The target is lysyl-tRNA synthetase from Photobacterium, possibly just one domain of it.

Target sequence: MKLSQLKHWLKSSEGQIPKCVLTSYAGQSDYLMEIEYKHQLAPLKNEQDEMLYFQSIEQVKSLLRPLGITSVVLRIIDPYDEFSPDGQLSTCREDMIISL

Starting minibinder sequence: NKELEQKIKIKEAFIKFNKRRIKRLKRYFKRVSKSKGGDKKTKKRYLRRIKRKIKDIRKELRTLERELRKLKRKLRRARKQ

Predicted structure:
Amino acid sequence: MKLSQLKHWLKSSEGQIPKCVLTSYAGQSDYLMEIEYKHQLAPLKNEQDEMLYFQSIEQVKSLLRPLGITSVVLRIIDPYDEFSPDGQLSTCREDMIISL
Amino acid sequence: NKELEQKIKIKEAFIKFNKRRIKRLKRYFKRVSKSKGGDKKTKKRYLRRIKRKIKDIRKELRTLERELRKLKRKLRRARKQ
Repeated sequence: MKLSQLKHWLKSSEGQIPKCVLTSYAGQSDYLMEIEYKHQLAPLKNEQDEMLYFQSIEQVKSLLRPLGITSVVLRIIDPYDEFSPDGQLSTCREDMIISL
Repeated sequence: NKELEQKIKIKEAFIKFNKRRIKRLKRYFKRVSKSKGGDKKTKKRYLRRIKRKIKDIRKELRTLERELRKLKRKLRRARKQ
């Protein structure tokens, strides 16, 4: 989902705010934003169709507060474990809600 | 003080996450150690890599816990003013 599409949807929605998930892979300090759309999570992208990464929670707050979004789910996950047989994905995960 | 409390909660989540990673790696180490068959040399190398990963995560945990203590002290001082 492009950021412009999210902005347009929020203006046309009747007070419905989508679920936003901010993901940190393996505890790294760069975060990927995903937006719930039609019951699926889609990564937030710029106008060049590139995934948007954030270097801090403060950057996320600066983007989302003006849009009327007041919370996100922070998801800390290790989806890959180099020690798993045959490269199966790790399910180690920690979720929490962050107020913006 | 809400900003400091949030930073503390986030740091605690990262600590909890890494403690669970260690617990998972320890279980995997035990499973591999008890397995029969396969090349013993490859098994030993694999076990050493797992131990190295646990050591690295423990190092990260020490840093996170130090940072958490700093945040808690900062919150305590902010509440006294």

All structures and outcomes described here are computed predictions, and none comes from an experiment.

Round 1 makes the replacements E3F and Y46F. The binder's E3, in helix 1, lies near the target's like-charged E58, while Y46, in helix 2, rests against the target's F83 and hydrogen bonds to its backbone. The pair is predicted to be harmful, so the starting design remains the running best. F3 only grazes the target's K61, and F46 keeps its ring contact but has no hydroxyl for the bond. Either change could be responsible.

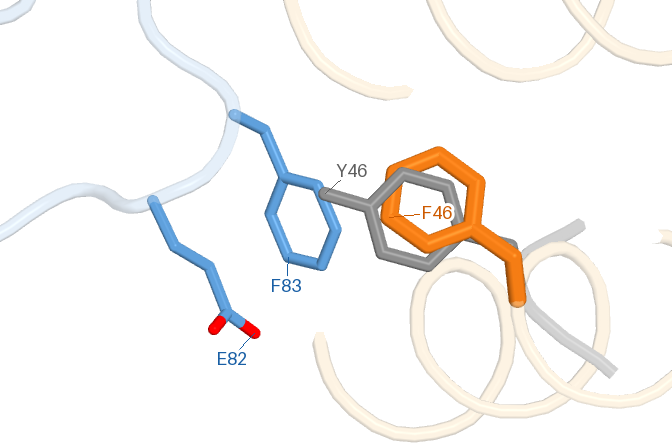
Y46F beside the target's E82 and F83, with the old side chain gray, the new one orange and target residues blue. Here and below, any dashes link polar atoms that lie close in one sampled model; only those that persist from model to model count as bonds in the text.

Round 2 tries K16R and R52A. The binder's K16 lies against the target's E94 in a salt bridge, and R52 has no steady partner. The combination is predicted to be helpful and becomes the running best. R16 keeps the bridge, A52 stays clear of the target, and the binder's I10 and A13 gain contact with the target's I57 and E94, respectively. Arginine may suit this acidic partner, though its effect is not isolated. Y46 loses its backbone bond here too, so that bond seems dispensable.

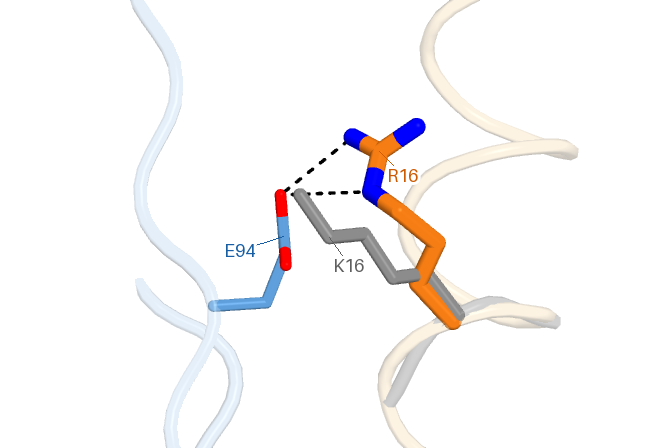
K16R next to the target's E94.

Round 3 tests K9M, where the binder's lysine just brushes the target's M96. The predicted effect is harmless, and the running best is unchanged. Methionine makes fuller contact with M96, but the binder's R24 loses a hydrogen bond to the target's S84. An added nonpolar contact need not improve a design.

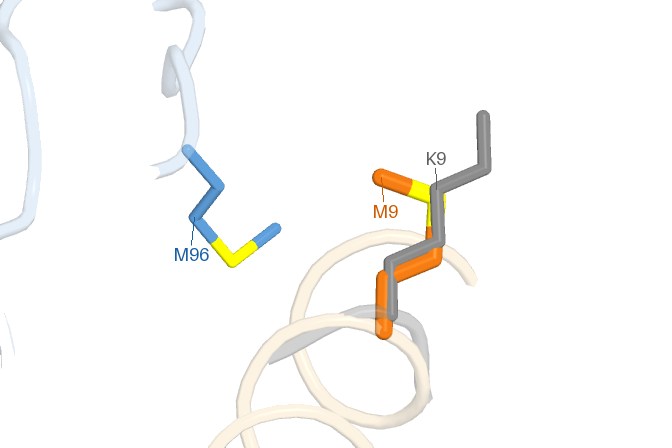
K9M next to the target's M96.

Round 4 combines R20L, R24F and L25E in helix 1. R20 bonds to the target's R93 backbone and E94 side chain, R24 to its D81 and S84, and L25 leans on its F83. Together they are predicted to be harmful and are dropped. The binder adopts a different pose, with L20 skimming the target's I76 and M96, F24 lying across its strands, and E25 reaching its A26 and G27. Losing the salt bridges and a nonpolar contact probably undermines the original placement.

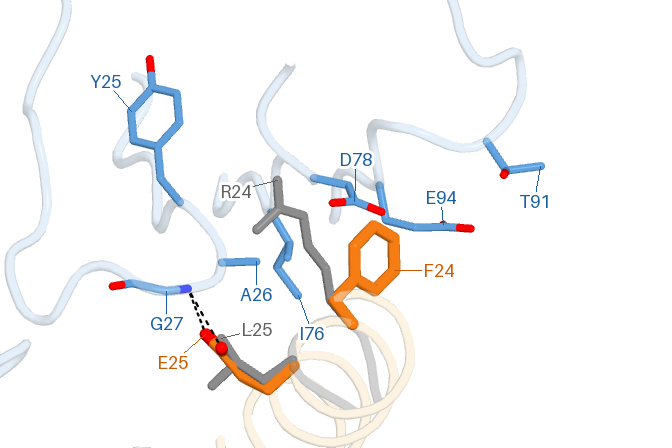
R24F and L25E near the target's A26, G27, I76 and D78, with the old binder laid onto the new pose.

Round 5 brings A13G, F17Y and R49F. The binder's A13 touches the target's E94, F17 nestles among its A26, I76, I77, D78, C92 and E94, and R49 meets its F83 and forms a salt bridge with E82. This set is predicted to be very harmful and is discarded. No reliable binding arrangement emerges, so contacts cannot explain the result. Glycine may loosen the helix, or tyrosine's hydroxyl may fit poorly in an enclosed site.

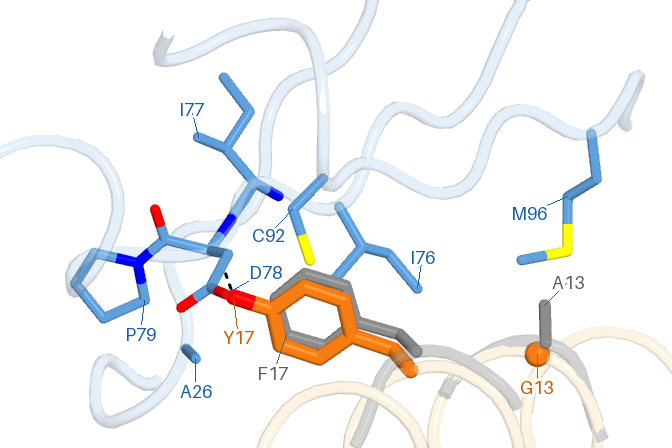
F17Y and A13G with the target's A26, I76, D78, C92 and M96.

Round 6 pairs K9S with F14H. The binder's K9 sits at the edge of the target's M96, and F14 covers its S24 and I76. The prediction is harmful, and neither is kept. S9 remains marginal, H14 retains only I76, and the binder's I10 leaves the target's I57. A smaller, more polar ring plausibly covers this patch less well.

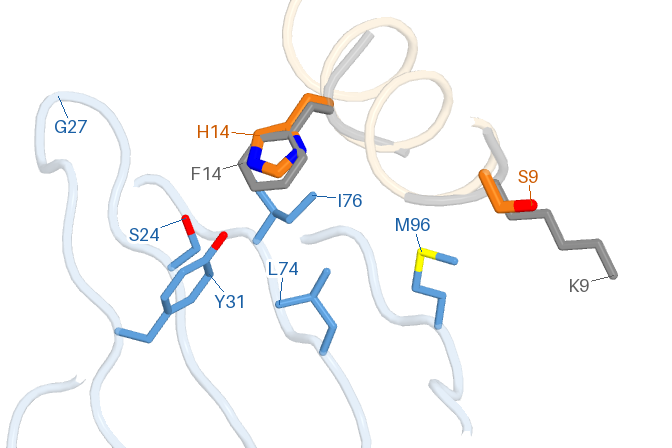
F14H and K9S near the target's S24, I76 and M96.

Round 7 makes the single replacement F17E, at the ring that sits between the target's A26, I76 and C92. It is predicted to be very harmful and is rejected. Glutamate still touches the target's I76 and bonds to the backbone of D78, but it loses A26 and C92 and brings negative charge close to D78's own. Lost nonpolar contact and charge repulsion probably both contribute.

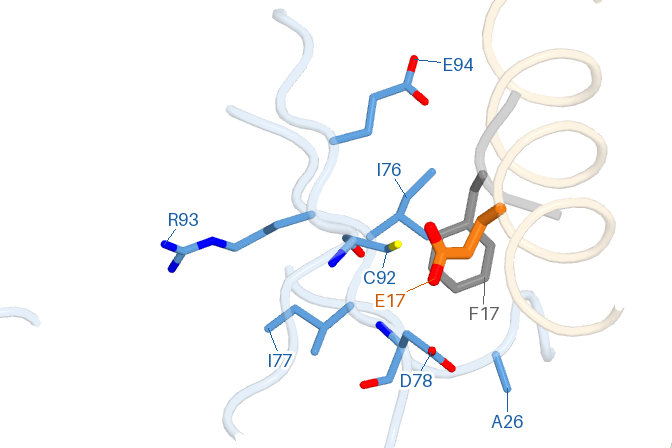
F17E among the target's A26, I76, D78 and C92.

Round 8 applies R16V, R21Q and Y46N. The binder's R16 and R21 form salt bridges with the target's E94 and D78, respectively, with R21 also touching C92, while Y46 rests on its F83. The trio is predicted to be very harmful and is set aside. V16 hardly reaches E94, Q21 offers D78 only a neutral hydrogen bond, and N46 loses steady contact. Removing positive charge opposite an acidic surface is a likely cost, as is removing the aromatic ring.

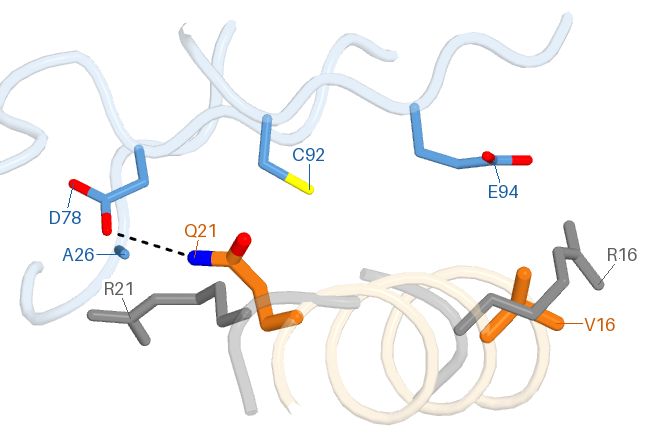
R21Q and R16V with the target's D78, C92 and E94.

Round 9 introduces R21P, Y28F and R49W. The binder's R21 pairs with the target's D78, Y28 touches its F83, and R49 meets both E82 and F83. The predicted result is very harmful, and the running best stands. P21 lies against the target's Y80, F28 has no steady partner, and W49 keeps only F83. Proline lacks the backbone NH that a helix needs, so distortion may compound the lost salt bridges.

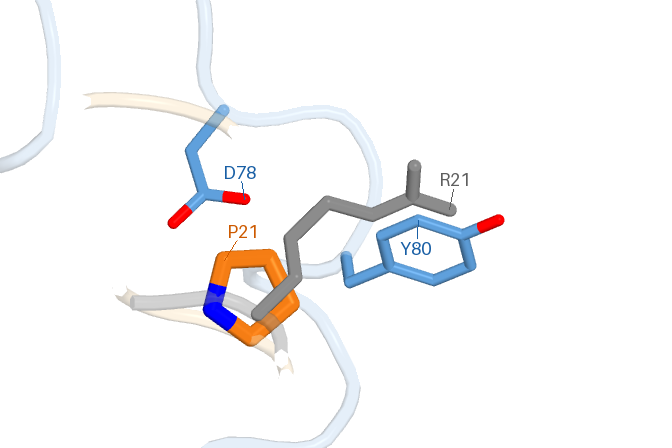
R21P near the target's D78 and Y80, with the old binder laid onto the new pose.

Round 10 tries K9R, R31M and I50V. The binder's K9 grazes the target's M96, R31 has no steady contact, and I50 sits against its F83. These replacements are predicted to be helpful, and all enter the running best. R9 stays peripheral and V50 keeps F83, while M31 reaches the target's P85 and the binder's R24 gains a salt bridge to the target's D78. Wider nonpolar coverage of the F83 to P85 loop is a plausible reason, but the credit cannot be divided.

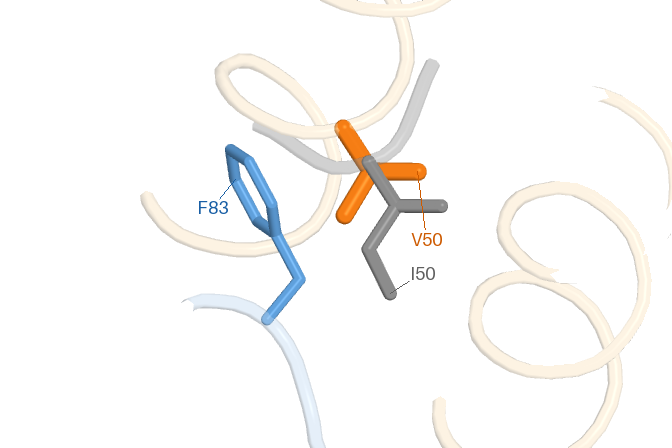
I50V beside the target's F83.

Round 11 tests F14W and L25M. The binder's F14 now contacts the target's S24, G27, Y31 and I76, and L25 touches its F83. The two are predicted to be very harmful and are not retained. M25 preserves its contact, but W14 holds only I76 of its former partners and adds A26. With histidine also appearing in a poorer design, this site may favor phenylalanine's particular size and shape.

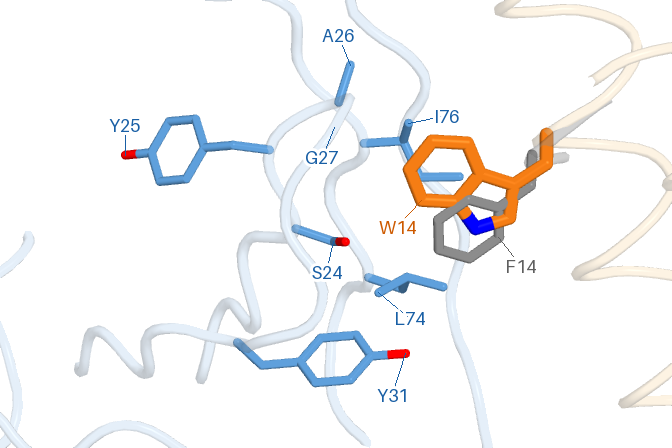
F14W among the target's S24, A26, G27, Y31 and I76.

Round 12 makes Q6R and Y28L. The binder's Q6 lies along the target's I98 and S99, bonding to the S99 backbone, while Y28 hydrogen bonds to its D81 and spreads over F83, S84 and P85. A very harmful effect is predicted, so both are dropped. R6 gains a salt bridge to the target's E58 but leaves I98 and approaches the positive K61, and L28 touches only F83. The new bridge apparently cannot offset the repulsion and reduced coverage.

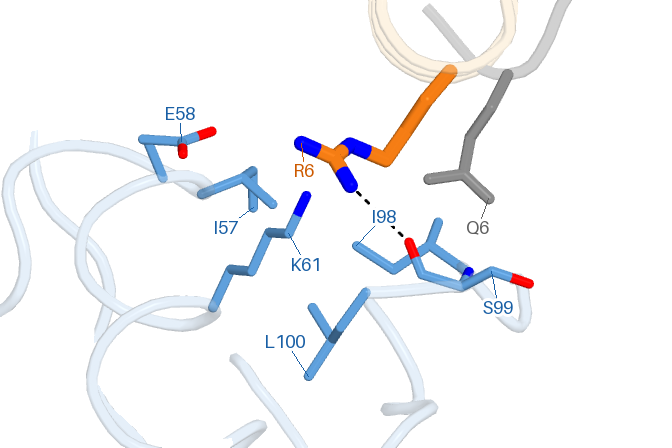
Q6R near the target's E58, K61, I98 and S99.

Round 13 combines E3P, A13E and L25I. The binder's E3 lies near the target's E58 and pairs with its K61, A13 touches its E94, and L25 meets its F83. The combination is predicted to be very harmful and is discarded. P3 and I25 scarcely reach their partners. E13 gains the target's I76 and M96 but sets a carboxylate beside E94, and the binder's R20 loses its backbone bond to the target's R93. Repulsion in this snug spot is one likely cause.

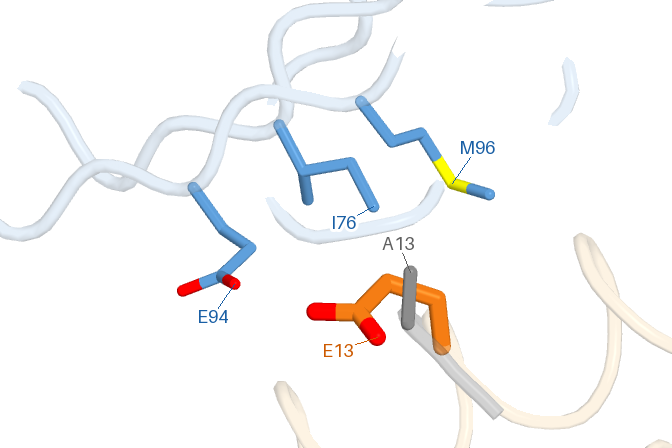
A13E with the target's I76, E94 and M96.

Round 14 pairs R9N with R49K, where the binder's arginines brush the target's M96 and rest on its F83, respectively. The change is predicted to be harmless but brings no gain, so it is not carried forward. Both contacts persist, suggesting that neither depends on arginine's guanidinium group.

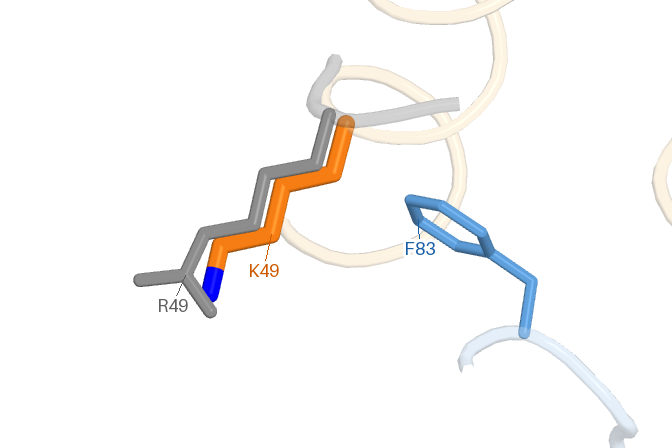
R49K beside the target's F83.

Round 15 tests K44R, at a helix 2 position with no steady target contact. It is predicted to be harmless, leaving the running best as it is. Arginine finds no partner either, which fits a charge-preserving change away from the interface.

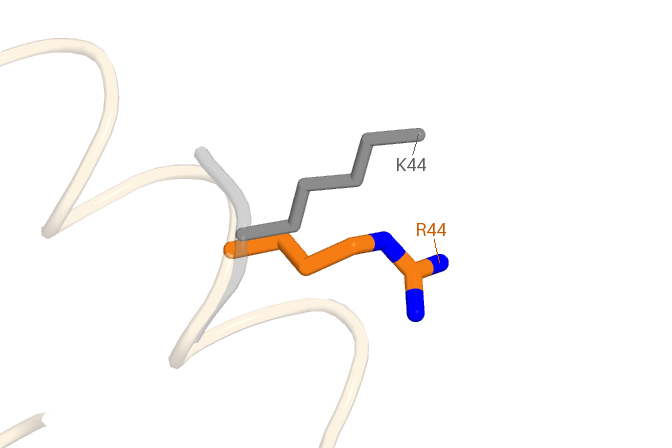
K44R, with no target residue close enough to be drawn.

Round 16 makes R24K. The binder's R24 forms salt bridges with the target's D78 and D81, bonds to the backbone of S90 and touches C92. This replacement is predicted to be helpful and joins the running best. Lysine keeps D81, S90 and C92 while giving up D78. Its slimmer tip may fit better, but the contacts alone do not explain the gain.

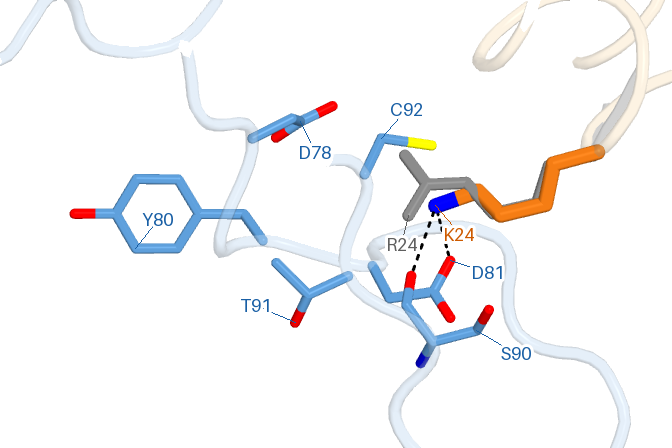
R24K among the target's D78, D81, S90 and C92.

Round 17 brings F17W, K24L and K53R. The binder's F17 occupies its site by the target's I76 and C92, K24 bonds to its D81 and S90, and K53 lies against its F83. The set is predicted to be very harmful and is rejected. W17 adds contacts, including hydrogen bonds to the target's backbone, and R53 gains a salt bridge to its E82, yet L24 nearly loses touch with D81 and S90. The missing lysine bonds or crowding by tryptophan may outweigh the additions.

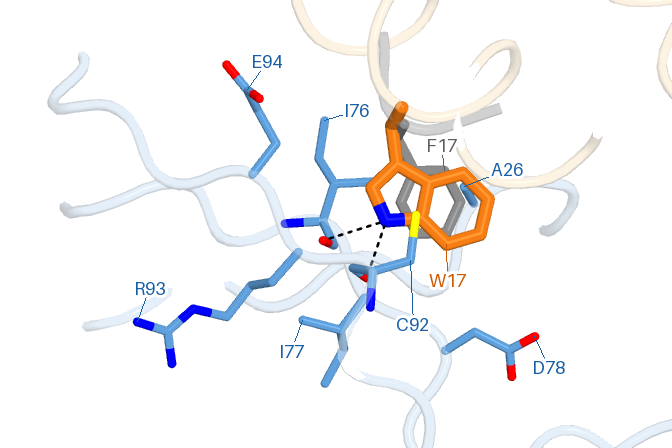
F17W among the target's A26, I76, C92, R93 and E94.

Round 18 tries R27E with K53R. The binder's R27 skims the target's S90, and K53 rests on its F83. The pair is predicted to be harmful, and neither is adopted. R53 again reaches the target's E82, but E27 has no steady contact and the binder's M31 leaves the target's P85. Reversing a charge near an acidic loop could be costly, though R53 may also be at fault.

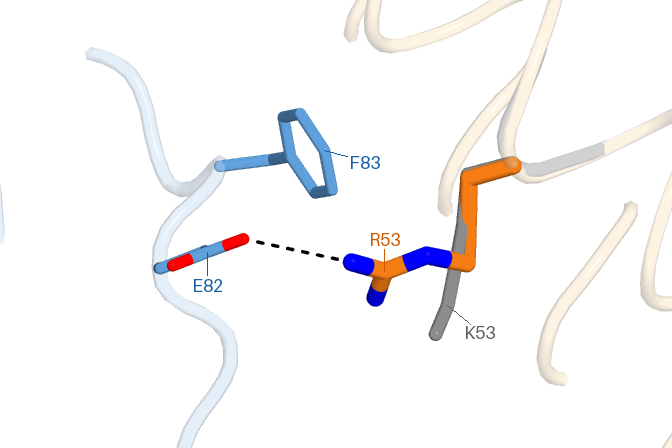
K53R beside the target's E82 and F83.

Round 19 tests R21L alone, where the binder's arginine pairs with the target's D78 and touches its C92. The replacement is predicted to be very harmful and is dropped. Leucine lies against the target's D78 and Y80 without balancing the charge. The binder's K24 picks up D78, while its L25 leaves the target's F83. Since the glutamine and proline variants also fare badly, this salt bridge probably anchors the helix.

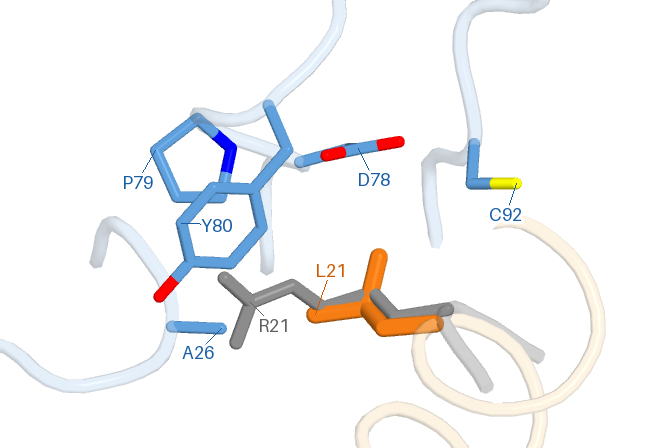
R21L near the target's D78, Y80 and C92.

The best design overall comes from round 16 and carries K9R, K16R, R24K, R31M, I50V and R52A. It is predicted to be a large improvement on the start, with a confidently modelled interface.

Final sequence: NKELEQKIRIKEAFIRFNKRRIKKLKRYFKMVSKSKGGDKKTKKRYLRRVKAKIKDIRKELRTLERELRKLKRKLRRARKQ

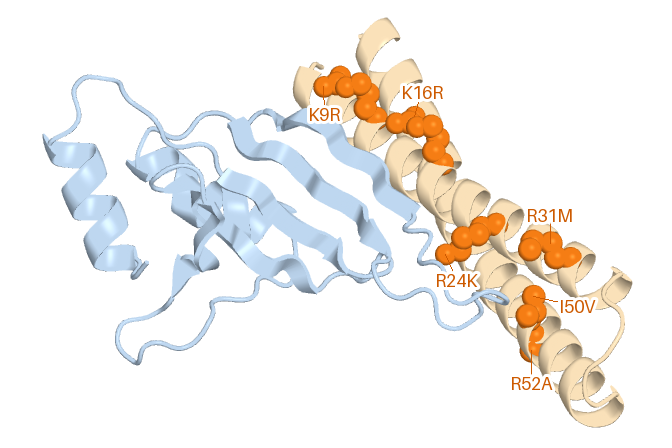
The whole final complex, with the target pale blue, the binder pale orange and side chains that differ from the start as orange spheres.

For this target, the predictions favor a helix that lays nonpolar side chains along the strands: I10 against the target's L74, M96 and I98, and phenylalanines at 14 and 17 around its I76. Beside them, they favor positive side chains facing acidic ones, with the binder's R16 and R20 at the target's E94, R21 at its D78 and K24 at its D81. Single replacements give the clearest support for F17, R21 and K24. The favored design also encloses the target's F83 to P85 loop with L25, Y28, M31, V32, Y46, V50 and the stems of R49 and K53, while Q6 bonds to the target's S99 backbone.

Binder positions 9, 44 and 49 appear to tolerate some variation. The predictions argue against negative charge near the target's D78 or E94 and against removing the positive charges that face its acidic residues. Less certainly, because these changes come in groups, they also disfavor tryptophan at 14 or 17, smaller side chains at 28 or 46, and proline or glycine within the contacting helix.